The surface covered by this nanobody consists mainly of β-strands and their adjoining loops on a Parvarchaeum nucleic acid binding OB-fold protein of the tRNA/helicase type. Interfaces and mutation effects are all computed, and none has been measured by experiment.

Target sequence: MDYTYFMLPLSILNNAEKNNDSGGSFIVYKSNNIYRMHLVGSIAAIEINPETKGGYLILDDTFSTILVHFQSSMFRDIETFKKGDLIEILGNIDIYNDTITLSMTNIKKITLSRYCFNKIESIKNLISLNKDGI

Starting nanobody: QVQLVESGGGSVQAGGSLRLSCAASGVTNNIVVMGWFRQAPGKQREFVAAIFSSGDKGYYADSVKGRFTITRDNAKNTMYLQMDSLKPEDTAVYYCNAWEKLPGGGYQEYWGQGTQVTVSS

In silico complex, binder last:
């Protein structure tokens, strides 16, 4: 369960219970402890530090945005990405003083059709969790 | 604690210009990125523009590219949005946003209170 990537819309982060323990940062949503997320969206802005090769991007899933940070190990994967690219990312939830960010561990450019499919899947997953939580 | 204060909003006719400012006070650490978001009545808040401290390059939503210019004065911790060739579709409350990187490895997000921009046809 701690290794599960949850594919859900970013909007769930707005009202989710936030926690930290010895296993890391997580949110609680409908009785699920979520440490890791699988997200789809577009790059609104991106900065790669030329010295360290790490950086930041702003992920926009049309409903919400989040700051995503990445280290130099991602450089080869991300060096050709630009504003406007549709992407699929895997990352760990990182929480400090009630602020949530994502520490990215994987990224892929995706087609419009894959983007739409995954957005629909994330909404279906949200609906499923809400029905099960009743 | 960082506090963001927007100014420069108002009413203009279509084709006019406005310049928004966002001043960040209480800054003790690096503000990694500052940005503008807007929310029109009955719509979701949407991304408008952003600028990183190290990049000097502005990023823009397609709907405003070529008409809006974002700049940043790091010495004053102040960001500006020059809005030219304004359209009625630009009518919204504009919010300043900033991300602070903390010494312990965490991040903090801040939002301003918003400033109204109204563009009449």

Numbering is sequential along each chain and follows no antibody scheme. At the start, the binder's CDR2 loop lies over target Ala45, Ile46 and Glu47, while CDR3 covers target Tyr56, Leu67, His69, Tyr96, Thr99 and Thr101. Val32 of CDR1 also meets target Tyr56. The framework contributes contacts of its own, including a salt bridge from Asp62 to target Lys83. Each variant is compared with the baseline, the best design up to that point.

Serine in place of Gly55, in CDR2, seems to help predicted binding. Glycine has no consistent contact with the target, whereas serine brushes target Glu47. A hydroxyl suits the neighbourhood of a carboxylate, although so light a contact hardly explains the gain. This variant becomes the baseline.

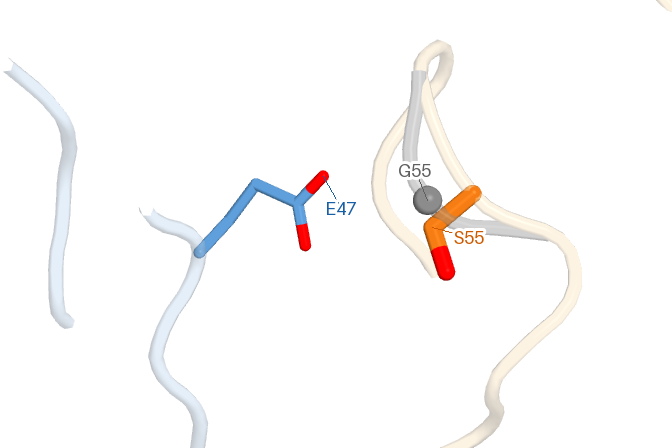
Serine in place of Gly55 near target Glu47, with the old residue gray, the new one orange and target residues blue. Throughout, dashed lines are the polar contacts of just the one model drawn; the text counts only contacts that most of the models share.

Phenylalanine in place of Leu102, aspartate in place of Gly105 and glutamine in place of Glu109, all in CDR3, are together expected to raise affinity. Phe102 rests on target Tyr96 as leucine did, now pairing two aromatic rings, and Asp105 grazes target Gln71. Position 109 advances from a marginal contact to a backbone hydrogen bond with target Thr99, while binder Gln108 shifts its hydrogen bond from that threonine to target Asn97. No single mutation can be credited, and all three are carried forward.

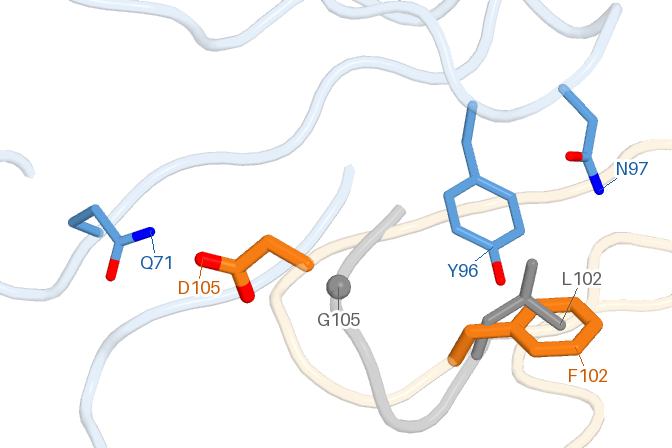
Phenylalanine in place of Leu102 and aspartate in place of Gly105, with target Gln71, Tyr96 and Asn97.

Modelled in complex with the target, the variant with threonine in place of Ser54 and tyrosine in place of Trp99 is seemingly a stronger binder. Thr54 preserves the CDR2 hydrogen bond to target Glu47, and Tyr99 in CDR3 covers target Leu67, Thr99 and Thr101 as the larger tryptophan did. Binder Gln109 settles against target Thr99, while binder Tyr107 leaves target Leu67. These similar contacts offer no clear reason for the improvement. Both mutations join the baseline.

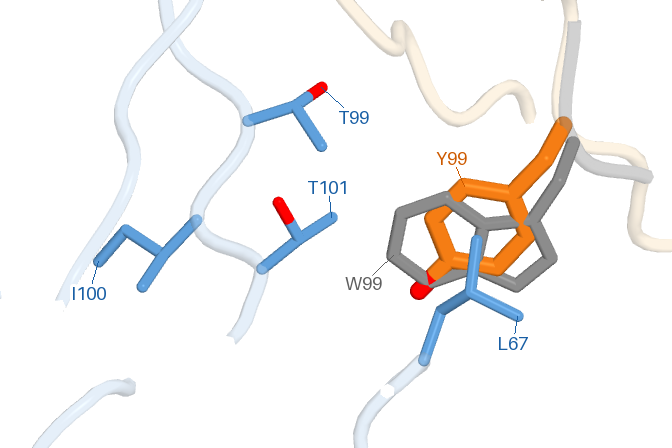
Tyrosine in place of Trp99, with target Leu67, Thr99 and Thr101.

It would seem that tyrosine in place of Phe52, phenylalanine in place of Ser55 and leucine in place of Tyr59 leave predicted affinity much lower. In the baseline CDR2, Phe52 lies across target Ala45, Ile46, Glu47 and Tyr56, while Tyr59 contacts target Ala45 and Lys83 and hydrogen-bonds to the backbone of Ile46. Leucine lacks the tyrosine hydroxyl, and the other mutations add bulk. The variant cannot be placed reliably on the target, so the cause remains open, and it is discarded.

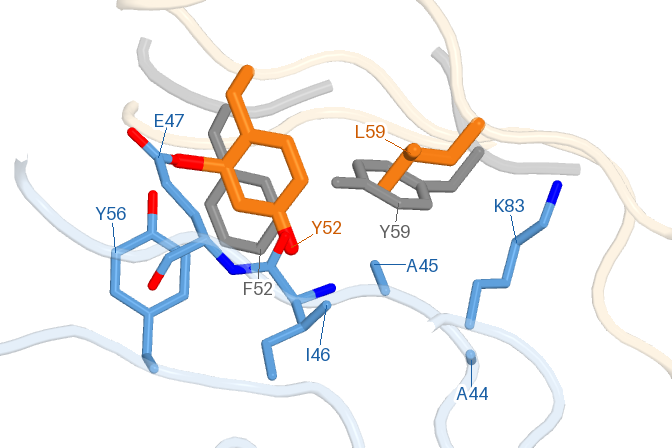
Tyrosine in place of Phe52 and leucine in place of Tyr59, with target Ala44 through Glu47, Tyr56 and Lys83.

On this prediction, phenylalanine in place of Gln108 would make binding much weaker. The ring lies against target Tyr96 and Asn97 but cannot reproduce the glutamine's hydrogen bond to Asn97. This target loop probably favors a polar partner at this CDR3 position, and Gln108 is retained.

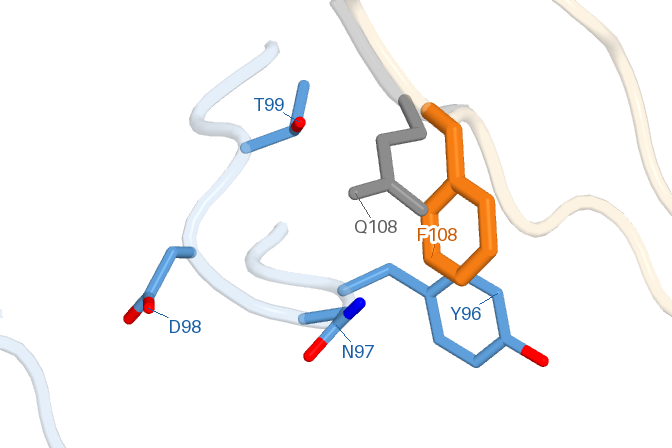
Phenylalanine in place of Gln108, with target Tyr96 through Thr99.

The variant with asparagine in place of Tyr99 is predicted to lose considerable affinity. The short amide still reaches target Leu67 but gives up Thr99 and Thr101. A new hydrogen bond from binder Tyr59 to target Glu47 and packing of binder Gln108 against target Asn97 do not compensate. A broad ring appears better suited to spanning these strands, and the baseline stands.

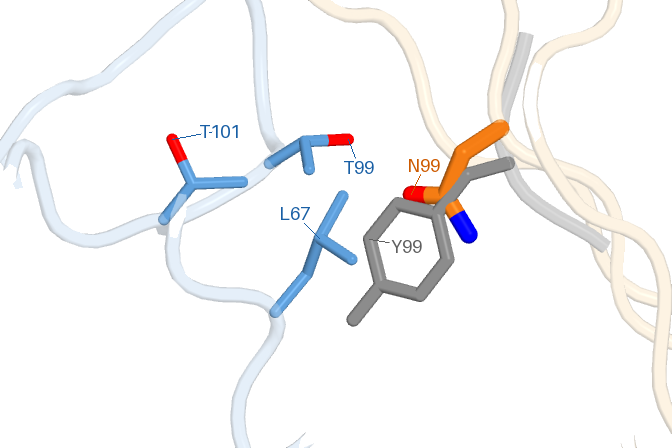
Asparagine in place of Tyr99, with target Leu67, Thr99 and Thr101.

Glutamine in place of Tyr107, in CDR3, seems to hurt modelled binding severely. The tyrosine sits against target Tyr56 and His69 and hydrogen-bonds to the former, whereas the variant yields no dependable arrangement of the complex. A flexible amide is plausibly a poor substitute for a ring beside two aromatic target residues. Tyr107 stays.

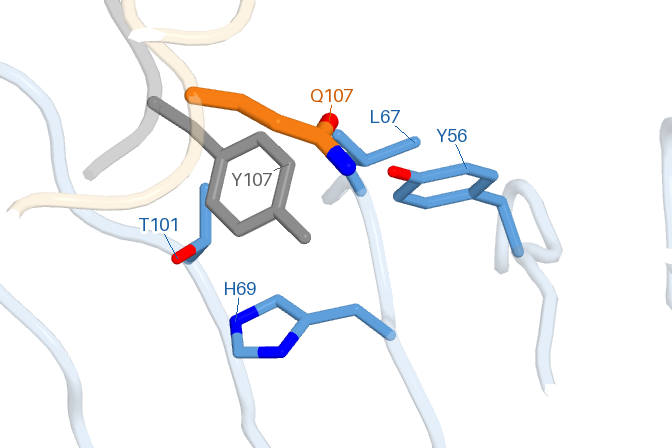
Glutamine in place of Tyr107, laid onto the baseline pose, with target Tyr56, Leu67, His69 and Thr101.

Leucine in place of Phe52, alanine in place of Gly106 and lysine in place of Gln108 are expected to lower affinity sharply. Leu52 keeps target Ala45 and Tyr56 but loses Ile46 and Glu47. Ala106 makes fuller contact with target Tyr96, and Lys108 touches target Asn97 without the former hydrogen bond. Framework contacts also shift, and binder Tyr59 loses its bond to the target backbone. Any of these losses could contribute, and none of the mutations is kept.

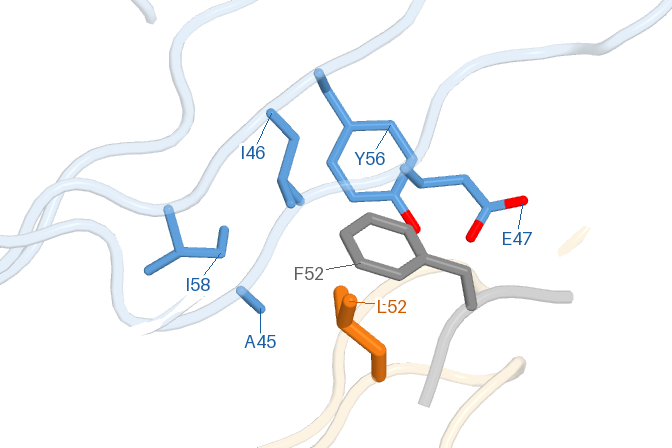
Leucine in place of Phe52, with target Ala45 through Glu47, Tyr56 and Ile58.

With lysine in place of Phe52, glycine in place of Ser55 and histidine in place of Tyr99, the modelled nanobody is seemingly a far weaker binder. Its position on the target is uncertain. The mutations put a charge where a ring covered target Ala45 and Ile46, undo the earlier serine substitution and shrink the ring over target Leu67. Their effects cannot be separated, and the baseline is unchanged.

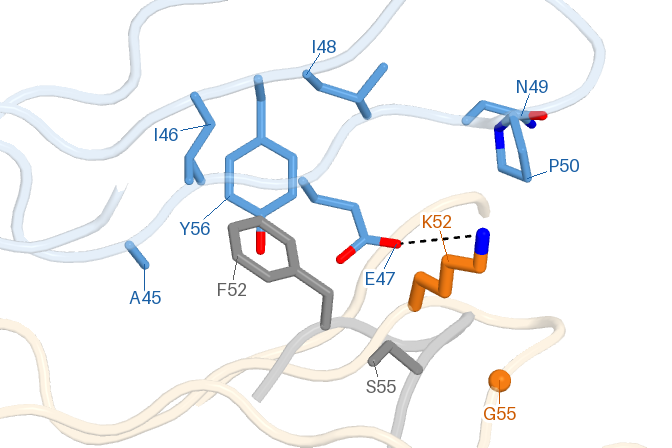
Lysine in place of Phe52 and glycine in place of Ser55, with target Ala45 through Pro50 and Tyr56.

It would seem that phenylalanine in place of Tyr107 leaves predicted affinity about where it was. The hydrogen bond to target Tyr56 disappears, but the ring still meets Tyr56 and His69 and adds target Leu67 and Thr101. Binder Asp105 also gains a hydrogen bond to target Gln71. Set beside the glutamine variant, this suggests that the ring matters more than its hydroxyl. With no clear gain, the baseline keeps tyrosine.

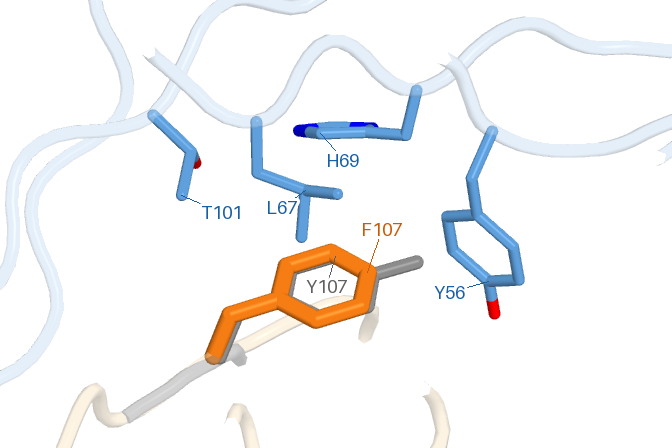
Phenylalanine in place of Tyr107, with target Tyr56, Leu67, His69 and Thr101.

As predicted here, phenylalanine in place of Asn29, proline in place of Phe102 and leucine in place of Gly106 would make binding much weaker. Position 29 in CDR1 has no stable target contact in either form, while Pro102 and Leu106 both lie against target Tyr96. Binder Tyr107 loses its hydrogen bond, although the preceding variant tolerates that loss. The contacts do not explain the decline, which may reflect strain in the CDR3 backbone from gaining a proline and losing a glycine. The variant is set aside.

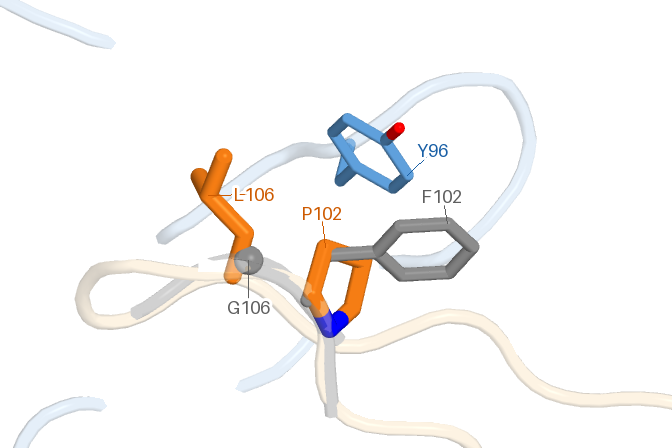
Proline in place of Phe102 and leucine in place of Gly106, with target Tyr96.

The variant with lysine in place of Val33, in CDR1, is computed to lose much of its affinity. Valine only skims target Ile58 and Leu67, whereas lysine presses against Ile58. CDR2 gains contacts as well, including a hydrogen bond from Ser55 to target Glu47. The cost of holding a charge beside this hydrophobic patch probably outweighs those additions, and Val33 remains.

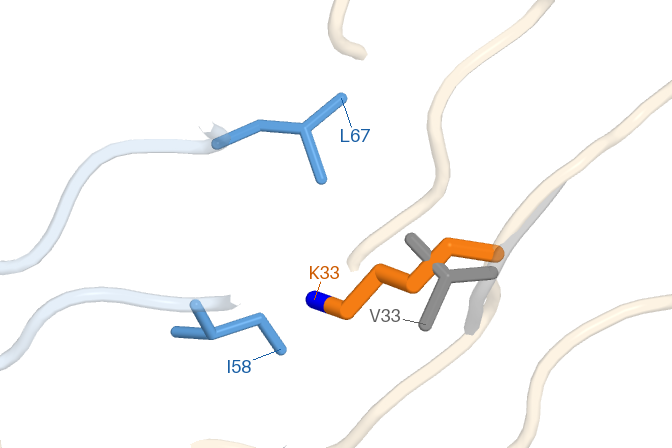
Lysine in place of Val33, with target Ile58 and Leu67.

Glycine in place of Phe52 and lysine in place of Tyr99 are expected to lower affinity greatly. No trustworthy model of the complex emerges. Removing both the ring over target Ala45 through Glu47 and the ring over target Leu67 plausibly deprives two loops of their packing at once. Neither mutation is adopted.

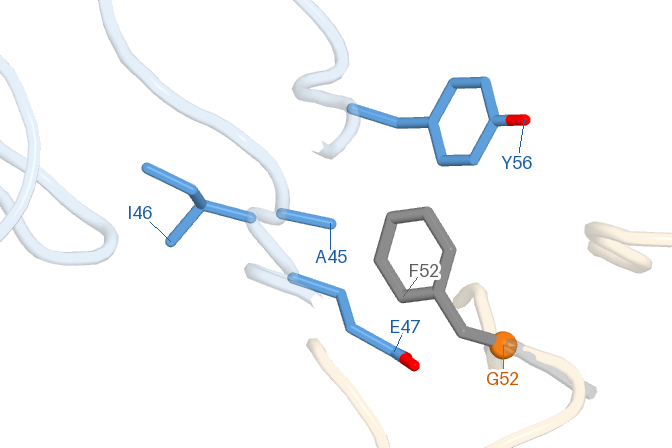
Glycine in place of Phe52, laid onto the baseline pose, with target Ala45 through Glu47 and Tyr56.

Tyrosine in place of Val33, asparagine in place of Phe52 and phenylalanine in place of Tyr99 together seem to hurt predicted binding badly. The new contacts cannot be assigned with confidence. Crowding near target Ile58, loss of the ring over target Ala45 and removal of the hydroxyl at binder position 99 are all possible causes. The baseline holds.

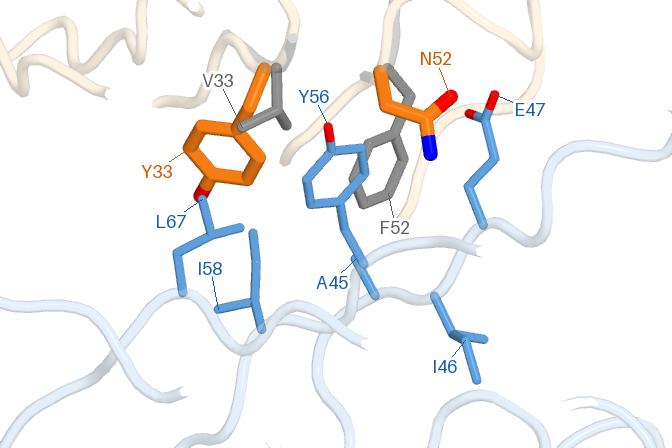
Asparagine in place of Phe52 and tyrosine in place of Val33, laid onto the baseline pose, with target Ala45 through Glu47, Tyr56, Ile58 and Leu67.

Modelled with isoleucine in place of Thr54, aspartate in place of Ser55 and phenylalanine in place of Tyr99, the nanobody is seemingly a much weaker binder. It finds no convincing position on the target. Isoleucine cannot supply the threonine's hydrogen bond to target Glu47, and aspartate may repel that same carboxylate. Phe99 is never tested alone, so its share is unknown. These mutations are not carried forward.

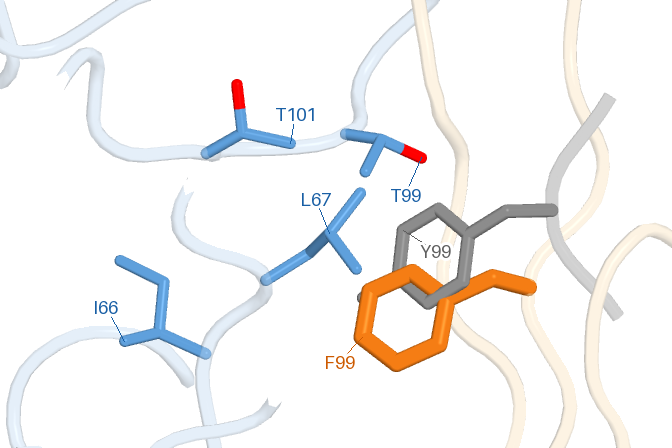
Phenylalanine in place of Tyr99, with target Leu67, Thr99 and Thr101.

The best design overall is the third variant, which differs from the start by Thr54, Ser55, Tyr99, Phe102, Asp105 and Gln109. It is predicted to bind far better than the starting nanobody, and its interface is modelled with confidence.

Final nanobody: QVQLVESGGGSVQAGGSLRLSCAASGVTNNIVVMGWFRQAPGKQREFVAAIFSTSDKGYYADSVKGRFTITRDNAKNTMYLQMDSLKPEDTAVYYCNAYEKFPGDGYQQYWGQGTQVTVSS

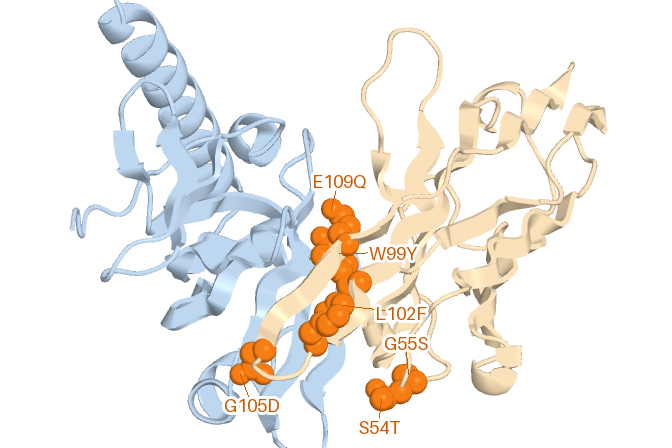
The final complex, with the target pale blue, the binder pale orange and side chains that differ from the start as orange spheres.

The predictions favor a binder that lays aromatic side chains on the target's strands: Phe52 over target Ala45 through Glu47, Tyr99 over target Leu67, Thr99 and Thr101, and tyrosine or phenylalanine at 107 against target Tyr56 and His69. Single mutations support this at 99 and 107, whereas the case for Phe52 rests on combined changes. Binder Val32, Phe37, Phe47, Tyr59 and Phe102 extend the packing.

Around these rings, the favored design matches polar groups. Small hydroxyl residues at 54 and 55 face target Glu47, Gln108 bonds to target Asn97, and Gln109 makes a backbone bond with target Thr99. Tyr59 bonds to the backbone of target Ile46, while Tyr60 and Asp62 hold target Lys83. The predictions argue against replacing the rings at 99 or 107 with amides, placing lysine at 33, or trading the hydrogen bond at 108 for hydrophobic bulk. More tentatively, they disfavor replacing Phe52, putting an acid beside target Glu47, and combining proline at 102 with a bulky residue at 106.